Side-chain substitutions in a minibinder against a polyketide cyclase

The target was a polyketide cyclase from Gammaproteobacteria.

Target sequence: MPAQMQHSIDIARSPAEVYAFITQPWHWHHWHPSSRSARALVSELAVGDSFDEEIVVQPLAPLPPSLHRETHYQVLAAAPGQHWLCRGQMRDGWLEIRYQLQPSVVGTRLTRTLTFDVGGITRLMMPLLRRRQRLLSPVALSNLKSLLEAG

Starting binder sequence: PPSYYTIEELREAIRLFERIRRVARRRRRRRRRDDDDADADAADADAYDLELIEKARRSIYYLRRALRELQRRQQQ

Predicted complex (target, then binder):
Amino acid sequence: MPAQMQHSIDIARSPAEVYAFITQPWHWHHWHPSSRSARALVSELAVGDSFDEEIVVQPLAPLPPSLHRETHYQVLAAAPGQHWLCRGQMRDGWLEIRYQLQPSVVGTRLTRTLTFDVGGITRLMMPLLRRRQRLLSPVALSNLKSLLEAG
Amino acid sequence: PPSYYTIEELREAIRLFERIRRVARRRRRRRRRDDDDADADAADADAYDLELIEKARRSIYYLRRALRELQRRQQQ
Repeated sequence: MPAQMQHSIDIARSPAEVYAFITQPWHWHHWHPSSRSARALVSELAVGDSFDEEIVVQPLAPLPPSLHRETHYQVLAAAPGQHWLCRGQMRDGWLEIRYQLQPSVVGTRLTRTLTFDVGGITRLMMPLLRRRQRLLSPVALSNLKSLLEAG
Repeated sequence: PPSYYTIEELREAIRLFERIRRVARRRRRRRRRDDDDADADAADADAYDLELIEKARRSIYYLRRALRELQRRQQQ
């Protein structure tokens, strides 16, 4: 069974500002603890565009062992200021990230949905991976809020 | 009592990584018996399993260390 989790946060910036930043994966390492780097050939990612990301997960945090994953993504949906969806493939699994943005009194209500699955031997690690990402996802959104509101 | 993992969680995680190591080692042994010197996919699969074995070894080491420390604290 794939893992799925959803978290929301209010950000004191317009939906257009939030959308523009969160859809640039080369900036994800500034706010998401599992993102080490990302690269794309285009500066604006629309439906059908692709990008790559190096993901580093520490499933036993705070213990040192880590997993490094190279992930190739395609953008599946893009409606500026409203929603964005990408799907990433890695050797032994996949993930999807969906962003949904709604105007709010403070600026934007951002909802992030993470869905992922792993196969083969790595599937045995799913309980640890699910637990780790459930802990990290609200932290990542809190970091994003702080970063955008400071600028 | 403040602990990031329970004793039971640490023991279950150790068993998990022991199983990962066993399965990866068995897959490597089967490939060596099949004599796959001319197959690049087999070499890639072998490298992947070696990485899993090493990750499992490191994970077990740190988990056992954490388990011993937690057990000591509960005796005090």

All structures and binding effects here were computed rather than measured, so read them as predictions.

The first candidate carried S3G, in the binder's opening loop, where the serine had no lasting contact with the target. Adding S3G was predicted to make little difference to binding. Glycine made no contact either, although binder P1 now rested against target P62. The starting sequence remained the working design.

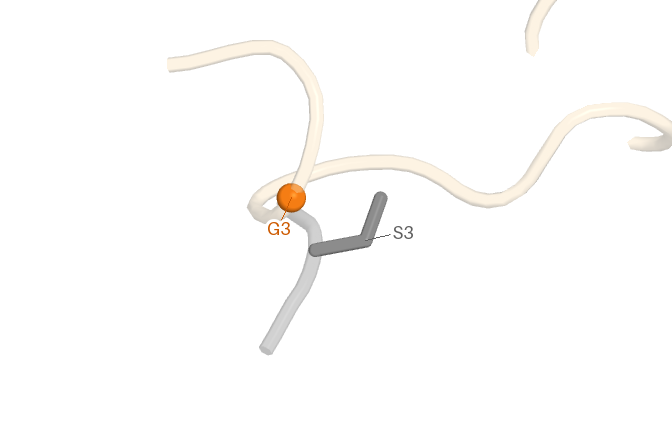
S3G, with the old side chain gray and the new one orange; target residues, otherwise blue, are too distant to be drawn. The close-ups each come from a single predicted structure, whose polar contacts are dashed; only those that persist from model to model count as bonds in the text.

V23A shortened a valine in the binder's first helix that lay against target I121. The substitution was likely an improvement. Alanine still reached I121, while binder Y62 lost its contact with target L63. A lone methyl group may have fitted this spot more comfortably than branched valine, and alanine also favors helix formation. V23A entered the working design.

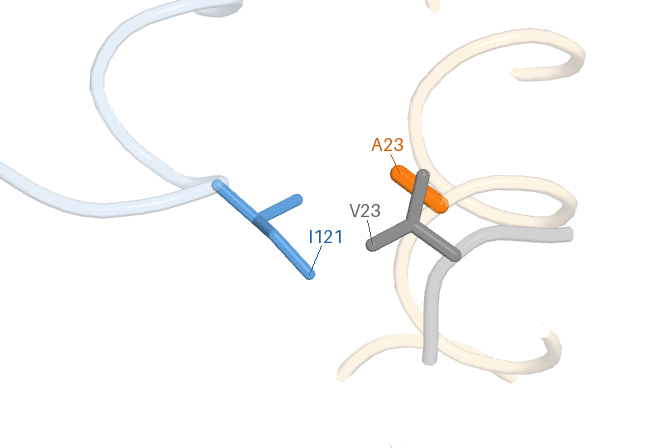
V23A beside target I121.

A23H replaced that alanine, still against target I121, with a larger, polar ring. The prediction classed this mutant as affinity-reducing. Histidine touched I121, but binder L52 lost its hold on that residue and binder S59 parted from target P65. Since alanine outperformed both valine and histidine, space here was probably limited. Alanine stayed.

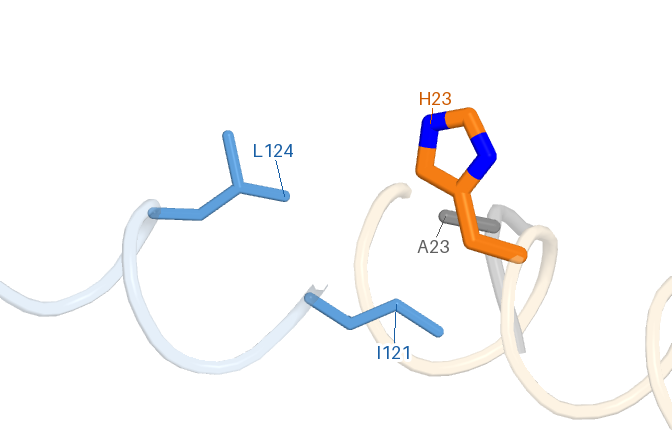
A23H with target I121 and L124.

E9W put tryptophan in place of a first-helix glutamate that only grazed target R131. In the model, it appeared to leave the binder no better or worse at binding. The indole settled against target L60 and L128, but binder Y4 lost its packing with target P62, as did binder Y5 with target L60 and A61. The gains and losses may have cancelled, and E9 was retained.

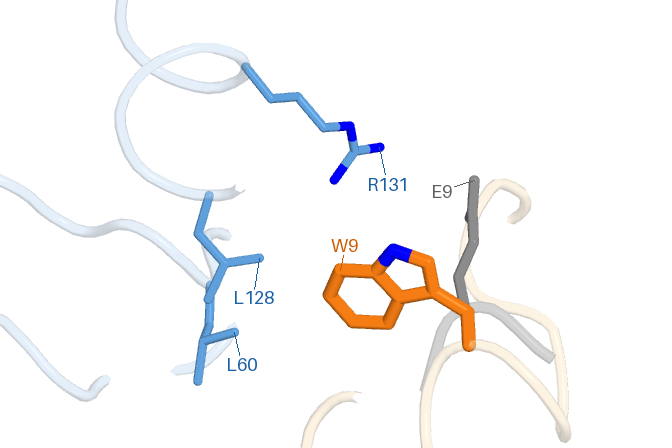
E9W with target L60, L128 and R131.

The next candidate combined P1E, Y4F, I20V and A24M. In the binder's loop, P1 had skimmed target P62 and Y4 had leaned on it. In the first helix, I20 had nestled among target I121, L124 and M125, and A24 had just reached I121. Adding these substitutions was predicted to make binding far weaker. No reliable bound arrangement emerged, so neither a particular contact nor a single substitution could be blamed. The set was dropped.

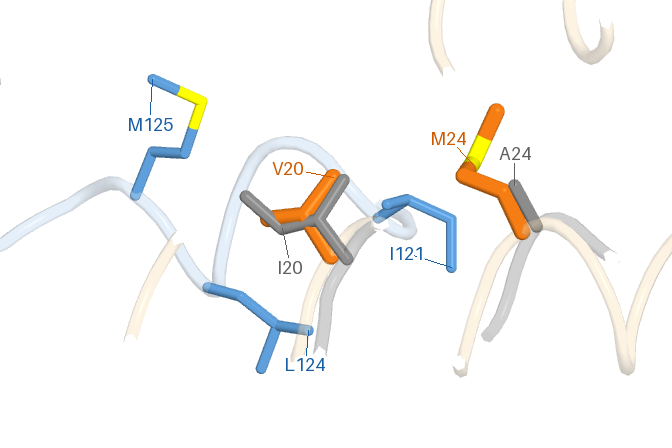
I20V and A24M with target I121, L124 and M125.

K55F changed a lysine in the second helix that brushed target S66, L67 and H68. This was likely an improvement. The phenyl ring packed against target P59, P65, S66, L67 and M125, suggesting that this largely nonpolar patch suited a ring better than a flexible, charged chain. Binder Y48 also reached target R69, and binder E51 gained contact with target L67 and a salt bridge to R69. Binder Y5, L16 and S59 lost packing with target A61, L128 and P65, respectively. K55F joined V23A in the working design.

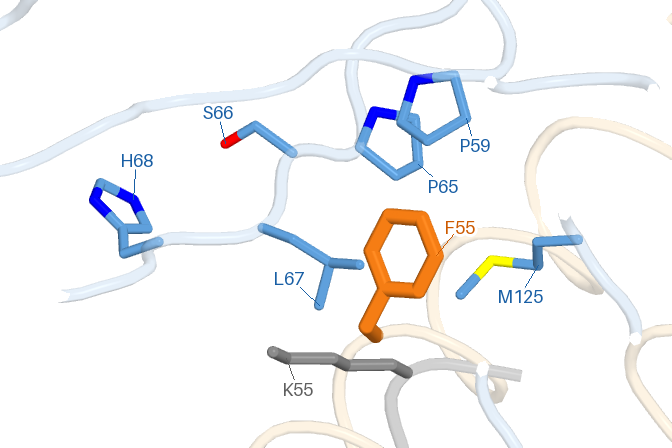
K55F among target P59, P65, S66, L67, H68 and M125.

P1W replaced the binder's first residue, which had no persistent target contact in the working design. The mutant was classed as affinity-neutral in the prediction. Tryptophan lay against target P62 and binder Y4 gained a backbone hydrogen bond to target R131, while binder Y48 left target R69. Contact from a presumably mobile chain end may have been worth little, and P1W was not kept.

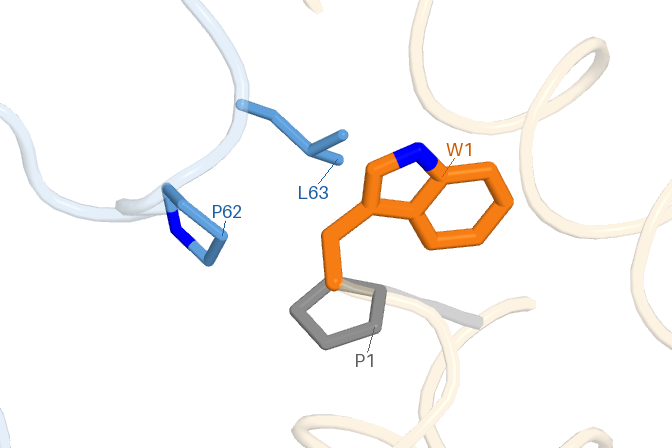
P1W near target P62 and L63.

I20V, now on its own, trimmed the isoleucine lying against target I121, L124 and M125. Modelled binding appeared no better or worse. Valine kept I121 and L124 but fell short of M125, so that contact seemed dispensable. This made I20V an unlikely sole cause of the earlier combined setback, although the background now differed. Isoleucine stayed.

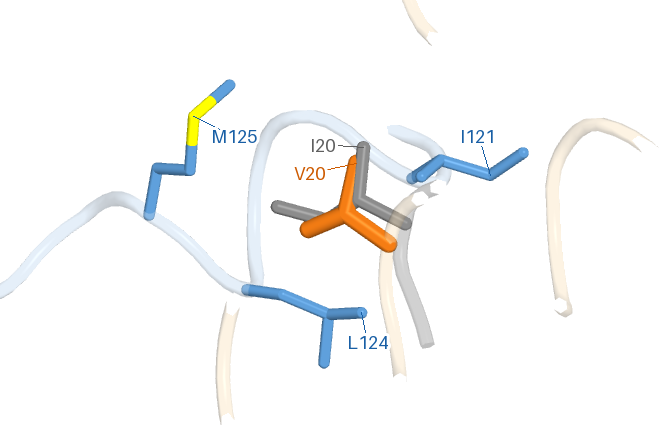
I20V with target I121, L124 and M125.

R11Q removed a positive charge from a first-helix position that did not engage the target. Adding it was expected to leave binding much the same. Glutamine likewise found no partner, which probably explained the indifference, and the working design was unchanged.

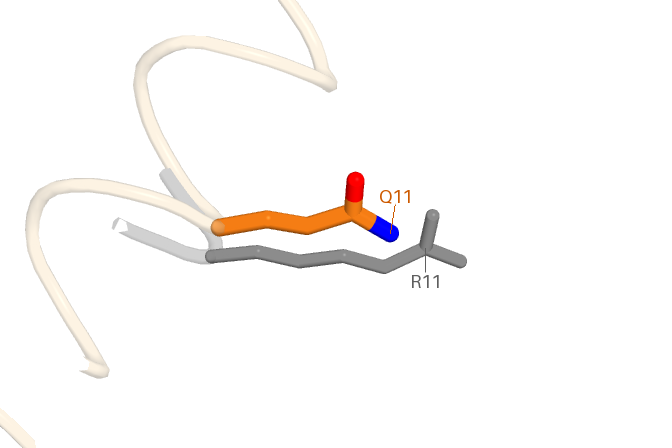
R11Q, with no target residue near enough to draw.

F55H exchanged the ring that sat against target P59, P65, S66, L67 and M125. It was likely a wash. Histidine held on to P65, S66 and L67 but no longer reached P59 or M125. Taken with the lysine result, this suggested that a flat ring against the target's P65 to L67 stretch mattered more than phenylalanine's full reach. F55 was retained.

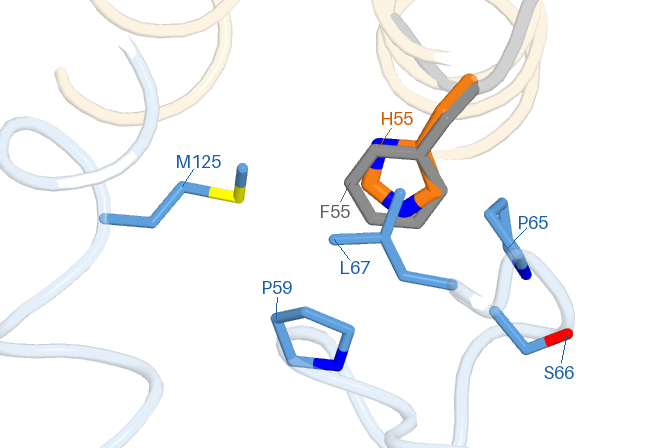
F55H with target P59, P65, S66, L67 and M125.

S59N enlarged a second-helix serine in marginal contact with target L60 and P65. Its predicted classification was affinity-neutral. Asparagine pressed against P65, binder L16 regained target L128, and binder D44 formed a salt bridge with target R91, while binder Y48 lost target R69. The added contacts brought no clear benefit, and serine stayed.

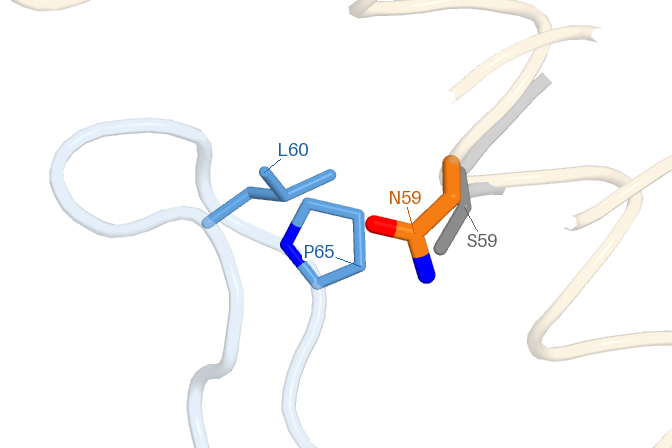
S59N near target L60 and P65.

Another candidate combined L16A, R19E, Y48R and F55Q. Binder L16 and R19 had rested on target L124. Binder Y48 had lain against target R69, R91 and D92, with hydrogen bonds to D92 and T122, and binder F55 had covered the patch around target P65. In the model, the combination left the binder far worse at binding, with no dependable placement on the target. Losing nonpolar bulk from both helices while altering charges plausibly undid the fit, but the individual effects could not be separated. None was carried forward.

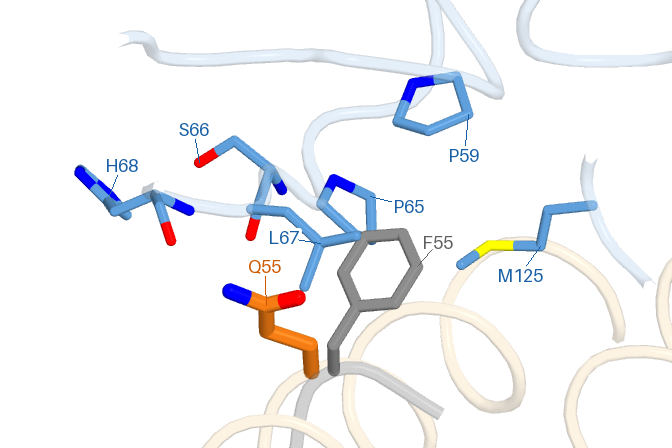
F55Q, overlaid on the earlier design's pose, with target P59, P65, S66, L67, H68 and M125.

F17N put a small amide in place of a first-helix ring that contacted target L60, M125 and L128. Adding it was predicted to leave binding about the same. Asparagine only grazed L60, while binder D41 gained a salt bridge to target R91. The contacts did not readily explain why so much lost packing cost so little. Phenylalanine stayed.

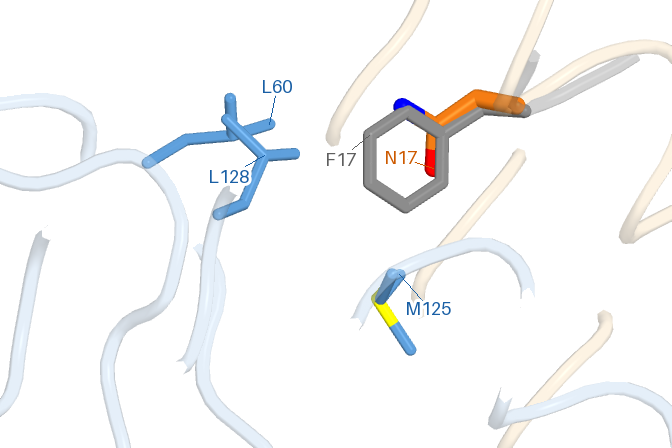
F17N with target L60, M125 and L128.

Y62F removed the hydroxyl from a second-helix tyrosine lying along target L63, P64 and P65. This was likely neither a gain nor a setback. Phenylalanine touched the same residues, implying that the ring did the work against this nonpolar loop. The working design kept tyrosine.

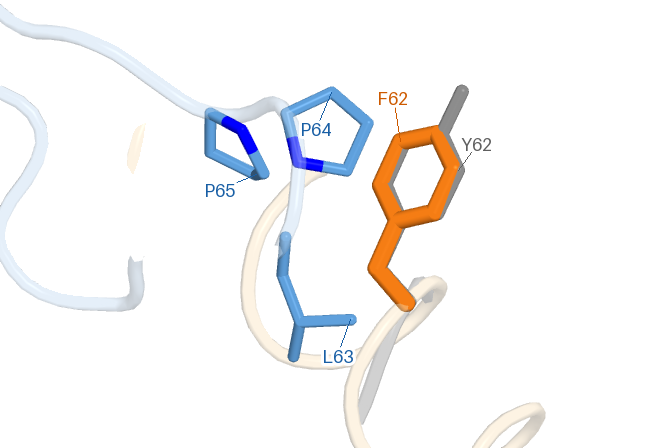
Y62F alongside target L63, P64 and P65.

E9Q neutralized the binder glutamate at the fringe of target R131. The mutant was computed to be affinity-neutral. Glutamine had no lasting target contact, so the charge pairing had probably contributed little in this design. E9 remained.

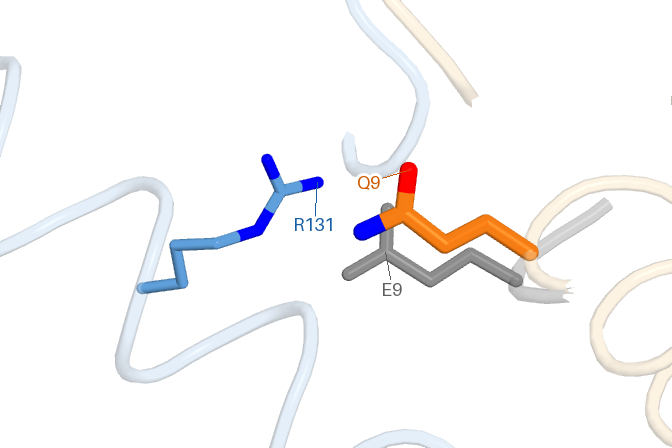
E9Q near target R131.

P1N, P2S, L16I and Y48H came together in one candidate. Neither binder proline had a stable contact, and binder L16 lay on target L124. Binder Y48 met target R69, R91 and D92 and hydrogen-bonded to D92 and T122. In the model, the set appeared to leave the binder better at binding the target. N1 and S2 remained free, I16 packed against target M125 and L128 instead of L124, and H48 touched R91 and D92 without the tyrosine's hydrogen bonds. Binder Y4 gained a backbone hydrogen bond to target R131, and binder D44 a salt bridge to target R91. Better seating of the helices was a possible reason, but no single substitution could be credited. All four entered the working design.

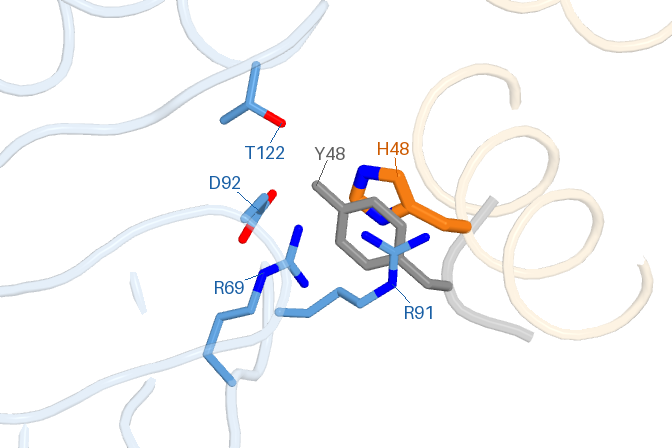
Y48H with target R69, R91, D92 and T122.

D37L replaced an aspartate in the loop between the binder's helices, where it had no regular target partner. Adding it was predicted to make binding no different. Leucine also stayed unengaged, apparently having no target surface to bury against, and was not adopted.

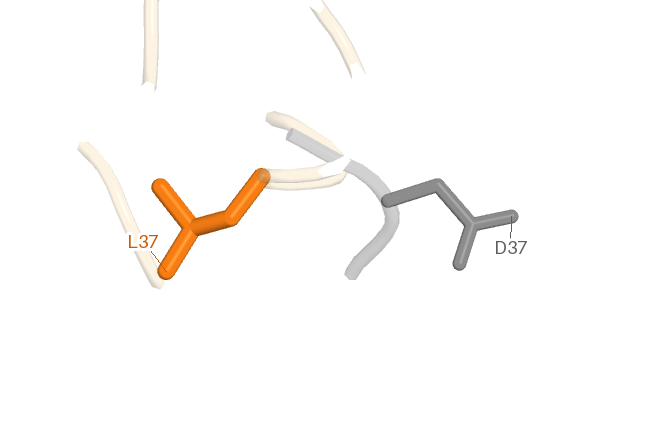
D37L, with no target residue within drawing distance.

I20V was tried on the updated working design, where the isoleucine still met target I121, L124 and M125. It was again likely a wash. Valine gave up only M125, supporting the inference that either branched side chain could serve here. I20 was kept.

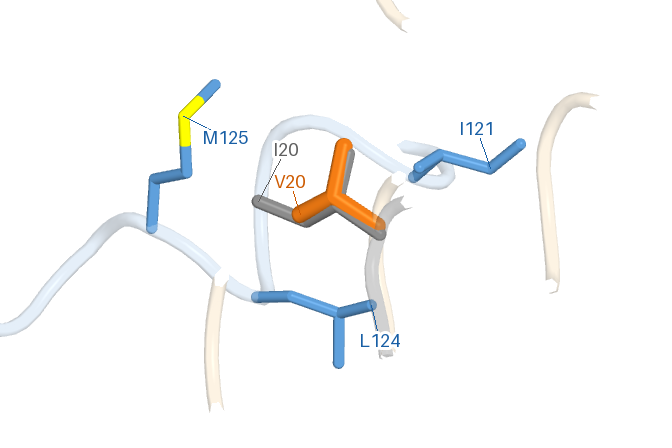
I20V beside target I121, L124 and M125.

A38G removed a methyl group from the binder's connecting loop, at a position without sustained target contact. The predicted classification was affinity-neutral. Glycine made no contact either, and any extra flexibility seemed unimportant. Alanine stayed.

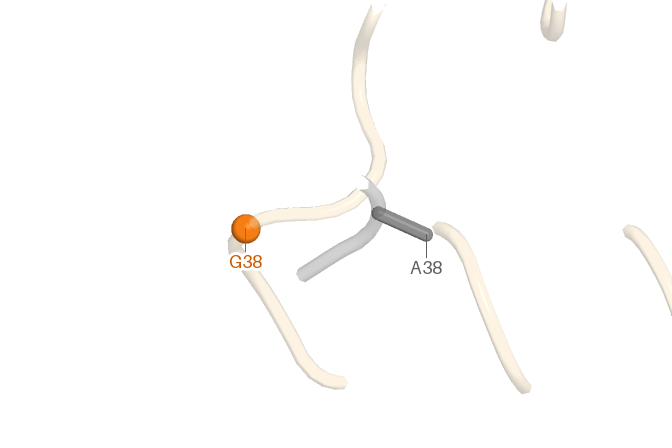
A38G, with no target residue close enough to appear.

The best design overall carried P1N, P2S, L16I, V23A, Y48H and K55F. It was predicted to bind far better than the starting binder, and its interface was modelled with confidence.

Final binder sequence: NSSYYTIEELREAIRIFERIRRAARRRRRRRRRDDDDADADAADADAHDLELIEFARRSIYYLRRALRELQRRQQQ

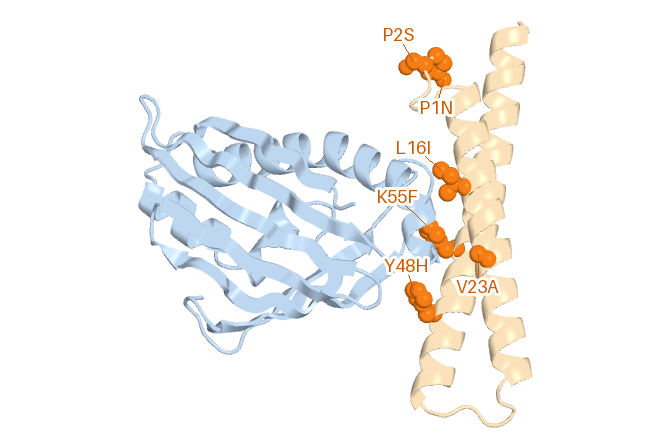
The whole final complex, with the target pale blue, the binder pale orange and side chains that differ from the start shown as orange spheres.

The predictions favored a mostly nonpolar binder face with polar contacts around it. On the first helix, binder A13, I16, F17 and I20 together covered target I121, L124, M125 and L128, although valine at position 20 and even asparagine at 17 were tolerated. Binder position 23, against target I121, did best with a small side chain. On the second helix, position 55 favored a ring, phenylalanine or histidine, against target P65, S66 and L67, and either tyrosine or phenylalanine served at position 62. Binder L63 and A66 added nonpolar contact with the same target loop, but were never varied.

Around this core, binder Y4 and Y5 engaged the target's L60 to P62 stretch and R131, and binder H48 lay against target R91 and D92. Acidic binder residues D44 and E51 paired with target R91 and R69, respectively, though their individual worth was untested. The predictions argued against bulk at position 23, lysine at 55, and the combination that stripped nonpolar side chains and altered charges on both helices. Even the milder-looking set of P1E, Y4F, I20V and A24M was strongly disfavored. Single substitutions away from the interface offered no predicted gain, and extra contacts alone were no assurance of one.